The target is a GYD domain-containing protein.

Target sequence: MKFIVRLTHSPDNCWARPENQEKATEFQQRLENVDEELGVTVHSAFVAPNEHTFYLVLDAESFEGVVGLLGPPVLEDHEADITPVMSIVGAMDVIGIE

Starting nanobody (VHH), numbered sequentially rather than by an antibody scheme: EVQLLESGGGEVQPGGSLRLSCAASGFTISDYLTSWYRQAPGKQREWVSVILPSGLIQYAESVKGRFTISRDNAKNTLYLQMSSLRAEDTAVYYCAKFPPVTPGTFRPEPIYWGQGTLVTVKP

Modelled complex:
């Protein structure tokens, strides 16, 4: 399964602030070293700093794996939009099967 | 009504071990994300560990390899086994319950907290 994740934080919780540098470092480490038990692969990760927003494209065996990757620390500072997606080609095959 | 009651805190020497318990009532603990947090004097509350309904577990990097979260569904109780304790682990420890988490837009923050149990690591 593929997921698109949008993580938006308030300016007060911005991880560019010096007091939040440890959170930013931990997040980077999580994305670079995903726990294999989660069953999640980070395909892409981007930041839109002027919008206080991270965008992730994930391949995951389960939704709970995605929640485990983000964890309460990331989710506490952010509003998350986690959307299951499929490729356009794959969506056309499903429609054609019906 | 949801209630969470922590216990098992106390004083311990560096390198020691403690087991914290969080007795839950008013909900089935295995149906929700449940977690441990801690707050050291003068610091913000920080996340320690979470267990998901499926049994998936995650830890804060600072406690990985030293702390173990678990639950006993028959007793409706969450546990934190702490070992190799250090002075920086001194804090009030809280258990917490999250709202249901589903795909889509959400801000999962704990909605119920226990009163906390104090862990003190002495030199």
């Amino acid at each position: 399964m593929k997921f698109i994740v949008r993580l938006t934080h308030s300016p007060d919780n911005c991880w560019a602030r010096p007091e939040n540098q440890e959170k930013a470092t931990e997040f980077q480490q999580r994305l670079e070293n995903v726990d294999e038990e989660l069953g999640v692969t980070v395909h892409s990760a981007f930041v839109a700093p002027n919008e206080h927003t991270f965008y992730l494209v994930l391949d995951a065996e389960s939704f709970e794996g995605v929640v485990g990757l983000l964890g309460p620390p990331v989710l506490e500072d952010h509003e998350a939009d986690i959307t299951p997606v499929m490729s356009i080609v794959g969506a056309m095959d499903v429609i054609g099967i019906e | 009504e949801v209630q969470l009651l922590e216990s098992g805190g106390g004083e311990v020497q560096p390198g020691g071990s403690l087991r914290l318990s969080c007795a839950a009532s008013g909900f089935t603990i295995s149906d929700y994300l449940t977690s441990w947090y801690r707050q050291a004097p003068g610091k913000q509350r920080e996340w320690v560990s979470v267990i998901l309904p499926s049994g998936l577990i995650q830890y804060a990097e600072s406690v990985k390899g030293r702390f173990t979260i678990s639950r006993d569904n028959a007793k409706n109780t969450l546990y934190l086994q702490m070992s190799s304790l250090r002075a920086e682990d001194t804090a009030v420890y809280y258990c917490a319950k999250f709202p249901p988490v589903t795909p889509g837009t959400f801000r999962p923050e704990p909605i119920y907290w226990g009163q906390g149990t104090l862990v003190t690591v002495k030199p």

All structures and binding outcomes here are computer predictions, not measurements.

The first candidate is Asp31Ser/Phe106Tyr, and computed binding goes down. Asp31, in CDR1, has no lasting contact with the target. Phe106, in CDR3, rests against target Leu75, Ala80 and Ile82 and pairs its backbone with that of Ala80. After the swaps the nanobody cannot be placed reliably, and this pair alone does not show which is responsible. The starting design remains the incumbent.

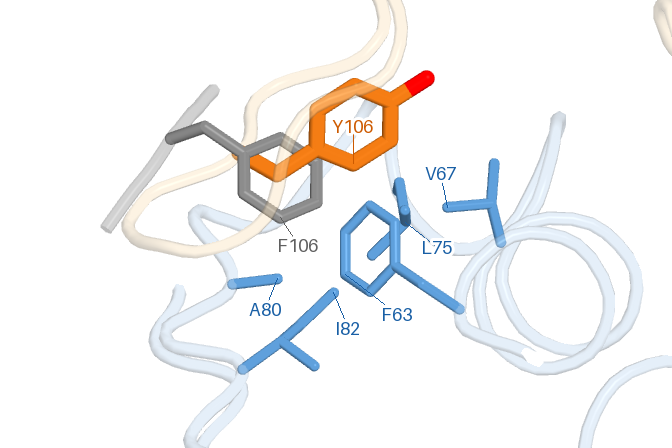
Phe106Tyr, with the old side chain in gray, the new one in orange, and target Phe63, Val67, Leu75, Ala80 and Ile82 in blue. Dashes in these pictures mark polar contacts in a single prediction; a bond that most other predictions lack is treated as absent in the text.

With Leu52Ile/Gly104Arg, predicted affinity decreases. In the incumbent, CDR2 Leu52 lies against target Glu64 and Val67, while CDR3 Gly104 shares a main-chain hydrogen bond with target Ile82. The candidate yields no trustworthy binding geometry. Glycine may allow a close backbone approach that arginine hinders, though the altered branching at 52 could also matter.

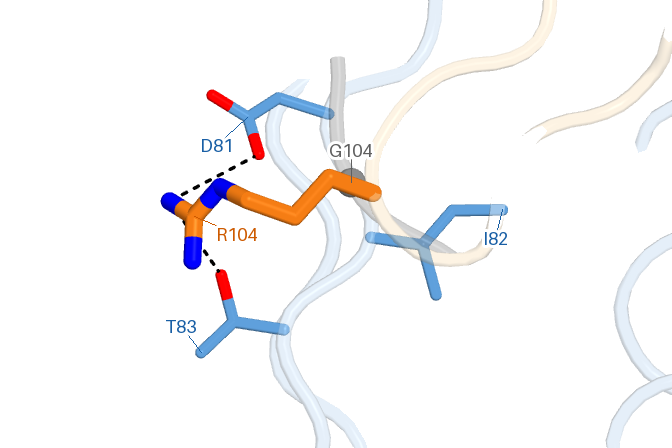
Gly104Arg beside target Asp81, Ile82 and Thr83.

Phe106Tyr is tried alone, and the modelled interface deteriorates. Adding a hydroxyl to the ring that meets target Leu75, Ala80 and Ile82 leaves the nanobody's placement uncertain. This swap is enough to account for the first candidate's result. Perhaps the loop, as it stands, cannot position the polar group favorably.

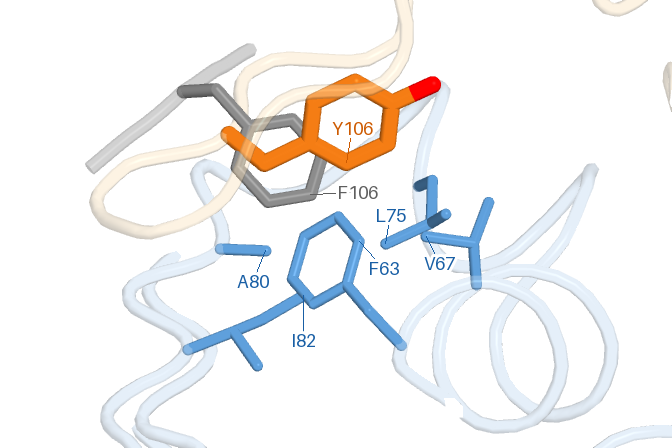
Phe106Tyr among target Phe63, Val67, Leu75, Ala80 and Ile82.

Asp31Ser by itself leaves computed binding about level. Neither residue engages the target steadily, so the charge at this CDR1 position appears unimportant. The swap is not kept.

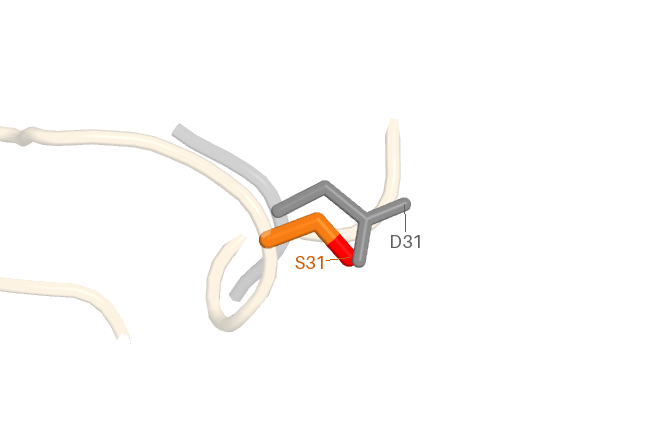
Asp31Ser, with no target residue near enough to draw.

Next comes Pro103Val/Gly104Val, for which predicted affinity decreases. CDR3 Pro103 normally sits on target Phe63, beside the backbone bond from Gly104 to target Ile82. No dependable complex emerges with two valines. A rigid proline followed by a flexible glycine may shape this stretch for binding, but their roles are not separated.

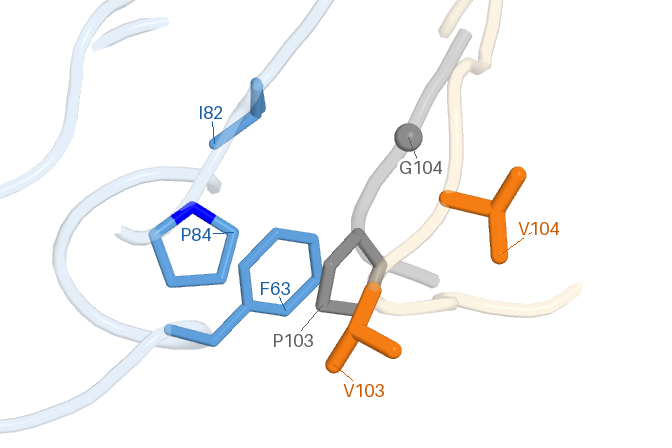
Pro103Val/Gly104Val near target Phe63, Ile82 and Pro84.

For Phe106Tyr/Pro110Tyr, the modelled interface improves greatly, and the candidate becomes the incumbent. Tyr106 keeps the packing on target Leu75 and Ala80 and the backbone bond to Ala80. It gives up target Ile82, while its hydroxyl bonds to the Leu75 backbone. Further along CDR3, Pro110 only grazes target Glu76, and Tyr110 has no stable partner on the target.

Elsewhere, binder Leu33 and Tyr37 gain packing on target Pro72, and framework Arg45 forms a salt bridge with target Glu76. Binder Ser54 loses its backbone bond to target Glu64, and binder Gln58 and Val101 leave target Gly68 and Phe63, respectively. Since Phe106Tyr alone is unfavorable, Pro110Tyr makes the difference in this background. Removing the proline may let CDR3 settle so that the Tyr106 hydroxyl finds a partner.

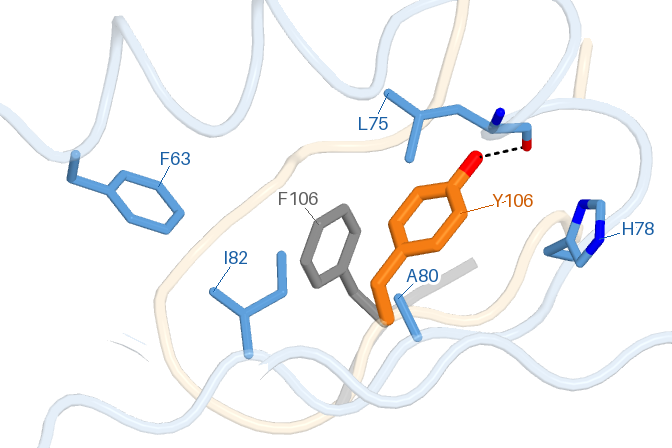
Phe106Tyr with target Phe63, Leu75, His78, Ala80 and Ile82.

Ser54Gly follows, and predicted affinity increases. At this CDR2 position, the serine side chain's hydrogen bond to target Glu64 gives way to one from the glycine backbone. Glycine's conformational freedom plausibly helps the turn present its main chain to the carboxylate. The swap joins both tyrosines in the incumbent.

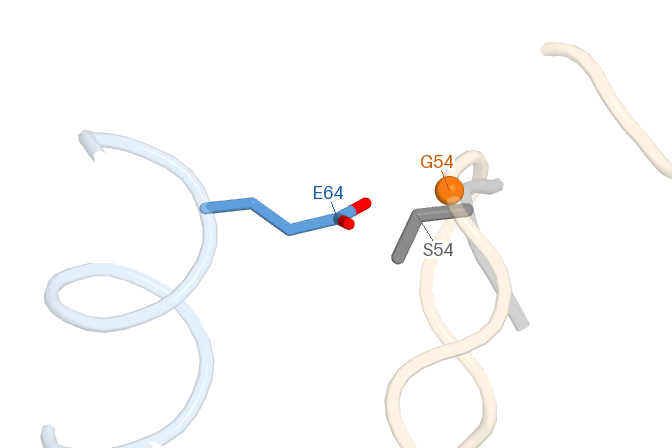
Ser54Gly next to target Glu64.

Under Val50Ile, computed binding goes down. Either residue at this CDR2 site touches target Pro72, but the neighbors rearrange. Binder Trp47 leaves target Pro73 and picks up target Glu26, and binder Gly55 gains a backbone bond to target Glu64. Binder Leu33 loses Pro72, and the salt bridge from binder Arg45 to target Glu76 breaks. One extra carbon may be enough to shift a snug fit.

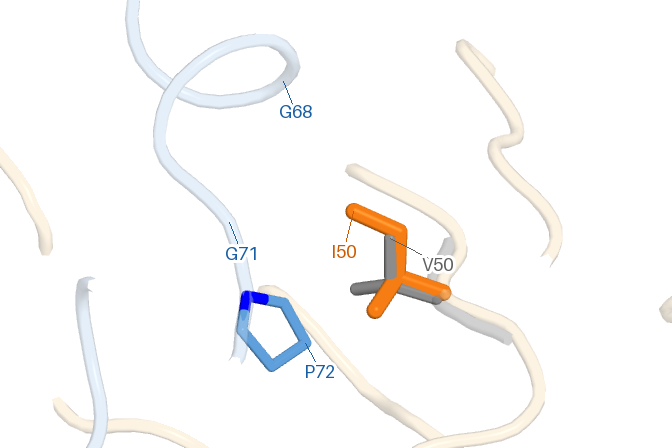
Val50Ile facing target Gly68, Gly71 and Pro72.

The candidate Pro103Phe/Tyr106Ile makes the modelled interface deteriorate sharply. Phe103 retains proline's contacts with target Phe63 and Pro84 and also reaches target Phe3. Ile106 still touches target Leu75 and pairs with the target Ala80 backbone, but loses the hydrogen bond to Leu75 and the packing on Ala80. Binder Leu33 also leaves target Pro72, and new hydrogen bonds elsewhere do not compensate. Losing the tyrosine probably contributes, although the proline swap may share the cost.

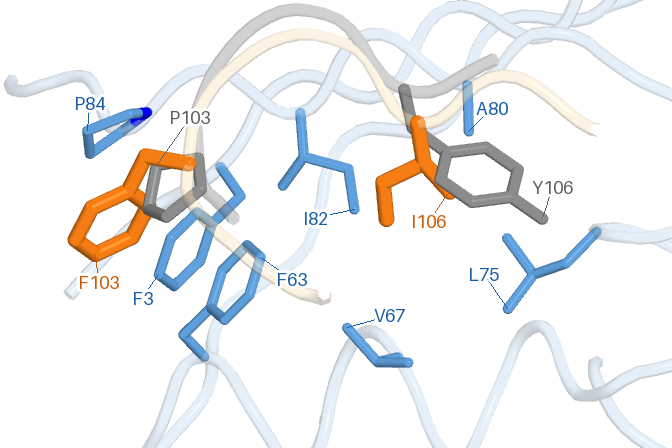
Pro103Phe/Tyr106Ile amid target residues including Phe3, Phe63, Leu75, Ala80 and Pro84.

With Thr105Ser, predicted affinity is essentially unchanged. Both CDR3 side chains hydrogen-bond to target Asp81, suggesting that threonine's methyl adds little. The incumbent keeps Thr105.

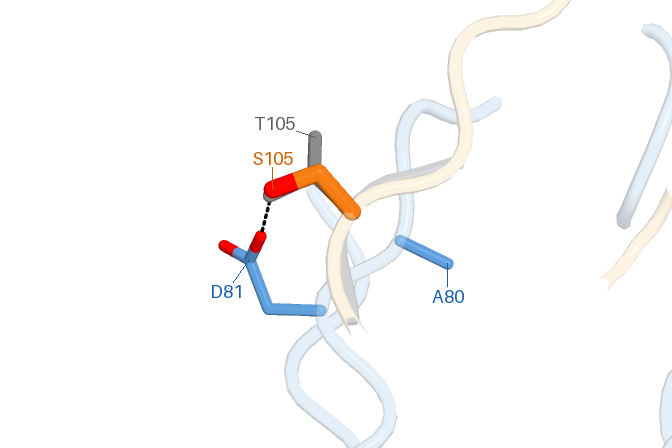
Thr105Ser alongside target Ala80 and Asp81.

Gly54Ile is next, and computed binding goes down. The backbone hydrogen bond to target Glu64 is replaced by side-chain packing, and binder Leu52 loses its own contact with that glutamate. A bulky nonpolar group seems a poor substitute for a polar bond to a charged residue.

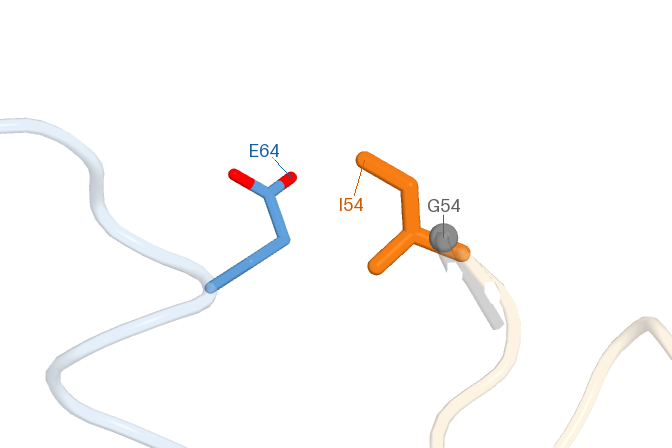
Gly54Ile beside target Glu64.

When Tyr106Val/Arg107His is applied, predicted affinity decreases. Val106 preserves only the backbone pairing with target Ala80. His107 lies against target Glu79, as arginine does, and adds a hydrogen bond to it. Binder Val101 regains target Phe63, while binder Leu33 loses target Pro72. Valine is probably too short to stand in for tyrosine, but neither swap is tested alone.

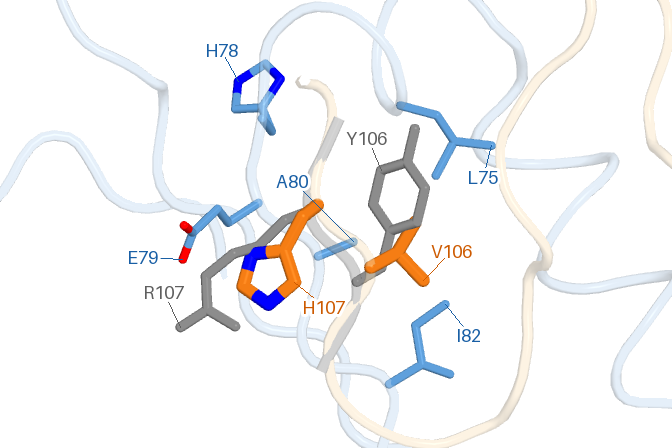
Tyr106Val/Arg107His with target Leu75, His78, Glu79, Ala80 and Ile82.

Ile57Thr leaves the modelled interface much as it is. This CDR2 isoleucine only brushes target Asp35, and threonine makes no persistent contact, as fits a peripheral position. The incumbent stands.

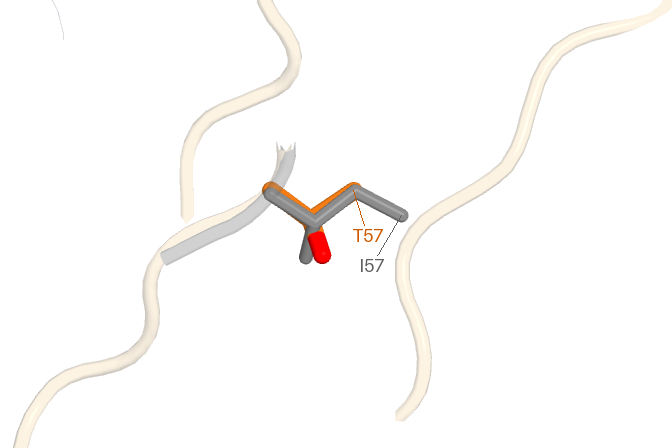
Ile57Thr, with no target residue within drawing range.

Tyr106Arg sends computed binding down. Arginine still touches target Ala80 but loses the backbone pairing there, along with the packing and hydrogen bond to target Leu75. Binder Leu33 and Pro108 lose target Pro72 and Glu76, respectively, though contacts appear elsewhere. This single swap suggests that a flexible, charged chain suits the largely nonpolar patch less well than a ring tipped with a hydroxyl.

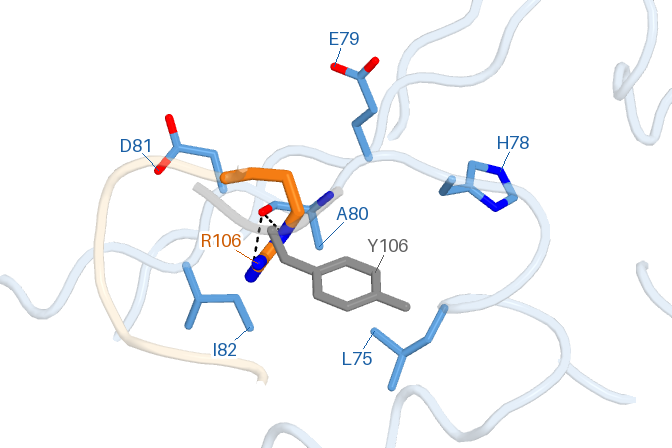
Tyr106Arg near target Leu75 and the stretch from His78 to Ile82.

For Gly54Ser/Val101Leu, predicted affinity decreases steeply. Ser54 bonds to target Glu64 through both backbone and side chain, and CDR3 Leu101 keeps valine's contact with target Val67. Despite some gains elsewhere, binder Leu52 loses Val67, binder Leu33 loses target Pro72, and framework Tyr37 loses its hydrogen bond to target Glu76. Restoring serine undoes an earlier gain, and the larger leucine may add crowding near Val67.

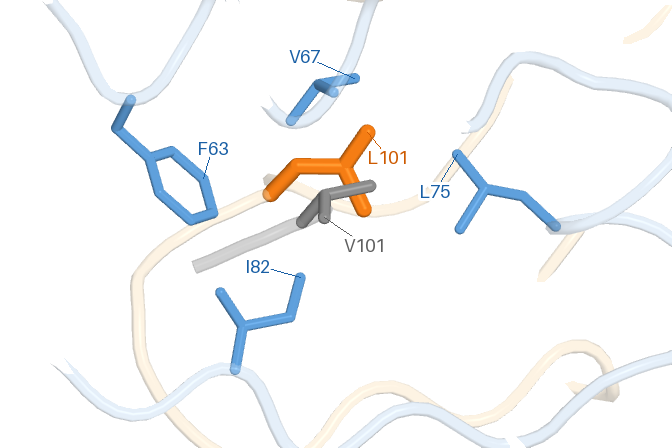
Val101Leu among target Phe63, Val67, Leu75 and Ile82.

With Gln58Tyr/Pro108Leu, the modelled interface deteriorates severely. In the incumbent, CDR2 Gln58 hydrogen-bonds to target Asp35 and touches target Leu38, while CDR3 Pro108 nestles against target Glu76, His78 and Glu79. The candidate has no reliable docked arrangement, so its contacts cannot explain the loss or assign it to either swap.

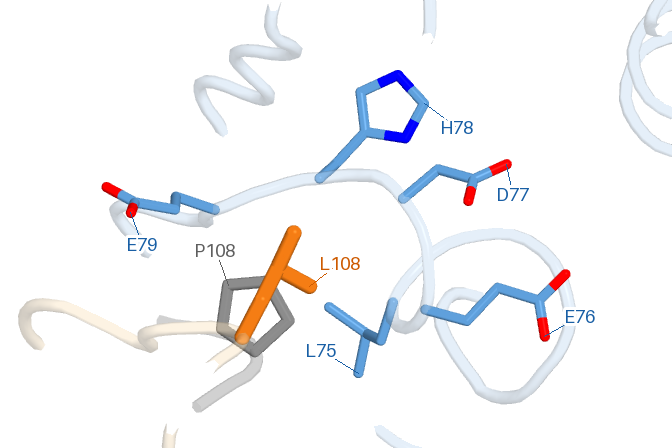
Pro108Leu against target residues Leu75 through Glu79.

Ser35Leu is tried, and computed binding goes down. The CDR1 serine scarcely reaches target Pro72, whereas leucine packs against it. However, binder Leu33 and Tyr37 both lose that proline, and framework Trp113 loses target Glu76. Leu33 shifts to target Val67, and binder Trp47 gains target Glu26. The added bulk appears to displace existing partners of Pro72.

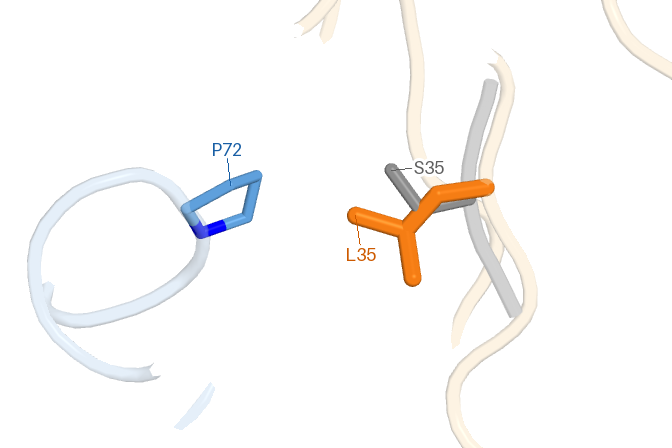
Ser35Leu next to target Pro72.

With Leu33Trp, predicted affinity decreases by a wide margin. The CDR1 leucine touches only target Pro72, while tryptophan also reaches target Gly71 and Leu75. Binder Val101 gains target Phe63 and Leu75, but binder Phe98 loses Leu75. The indole may intrude on CDR3's packing, though the contacts do not fully explain so large a drop.

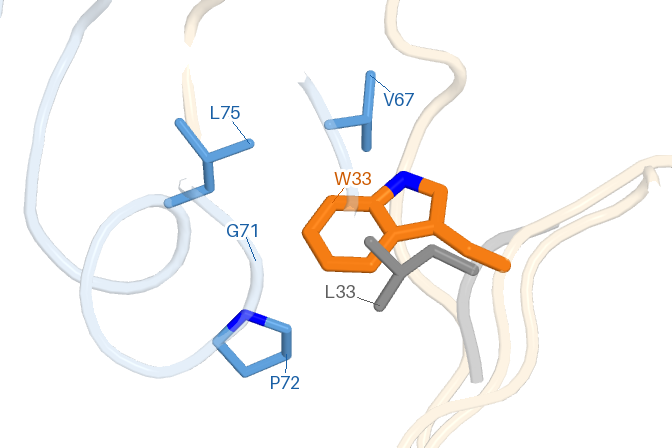
Leu33Trp with target Val67, Gly71, Pro72 and Leu75.

The best design overall is Ser54Gly/Phe106Tyr/Pro110Tyr, with predicted affinity far above that of the start.

Final sequence: EVQLLESGGGEVQPGGSLRLSCAASGFTISDYLTSWYRQAPGKQREWVSVILPGGLIQYAESVKGRFTISRDNAKNTLYLQMSSLRAEDTAVYYCAKFPPVTPGTYRPEYIYWGQGTLVTVKP

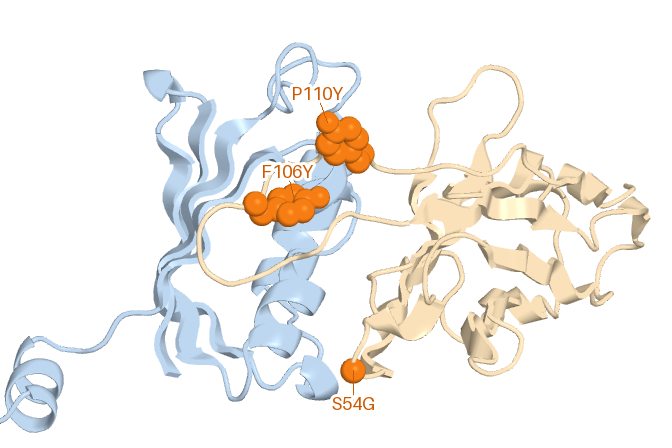
The whole final complex, with the target in pale blue, the binder in pale orange and the side chains changed by Ser54Gly/Phe106Tyr/Pro110Tyr as orange spheres.

Against this target, the predictions favor a CDR3 that pairs along a target strand, with binder Gly104 and Tyr106 making backbone bonds to target Ile82 and Ala80. Binder Pro103 covers target Phe63 and Pro84, and either threonine or serine at 105 supplies a hydroxyl for target Asp81. Tyrosine at 106 both packs on target Leu75 and bonds to its backbone, but is favored only alongside Pro110Tyr, a swap that seems to act indirectly.

Around target Pro72, the models prefer the existing fit of binder Leu33, Tyr37, Trp47, Val50 and Phe98, with a small serine at 35. Target Glu76 takes polar partners from framework Tyr37 and Arg45, and target Glu64 is best met by the backbone of a glycine at binder position 54. Binder positions 31 and 57 tolerate the small polar residues tried.

The predictions argue against extra bulk at binder positions 33, 35, 50 and 54, and against arginine at 106. Aliphatic residues at 106 and swaps at 52, 58, 101, 103, 104, 107 and 108 also warrant caution, although they lower computed binding in pairs and are never tested singly. A larger side chain that adds contacts of its own often costs its neighbors theirs.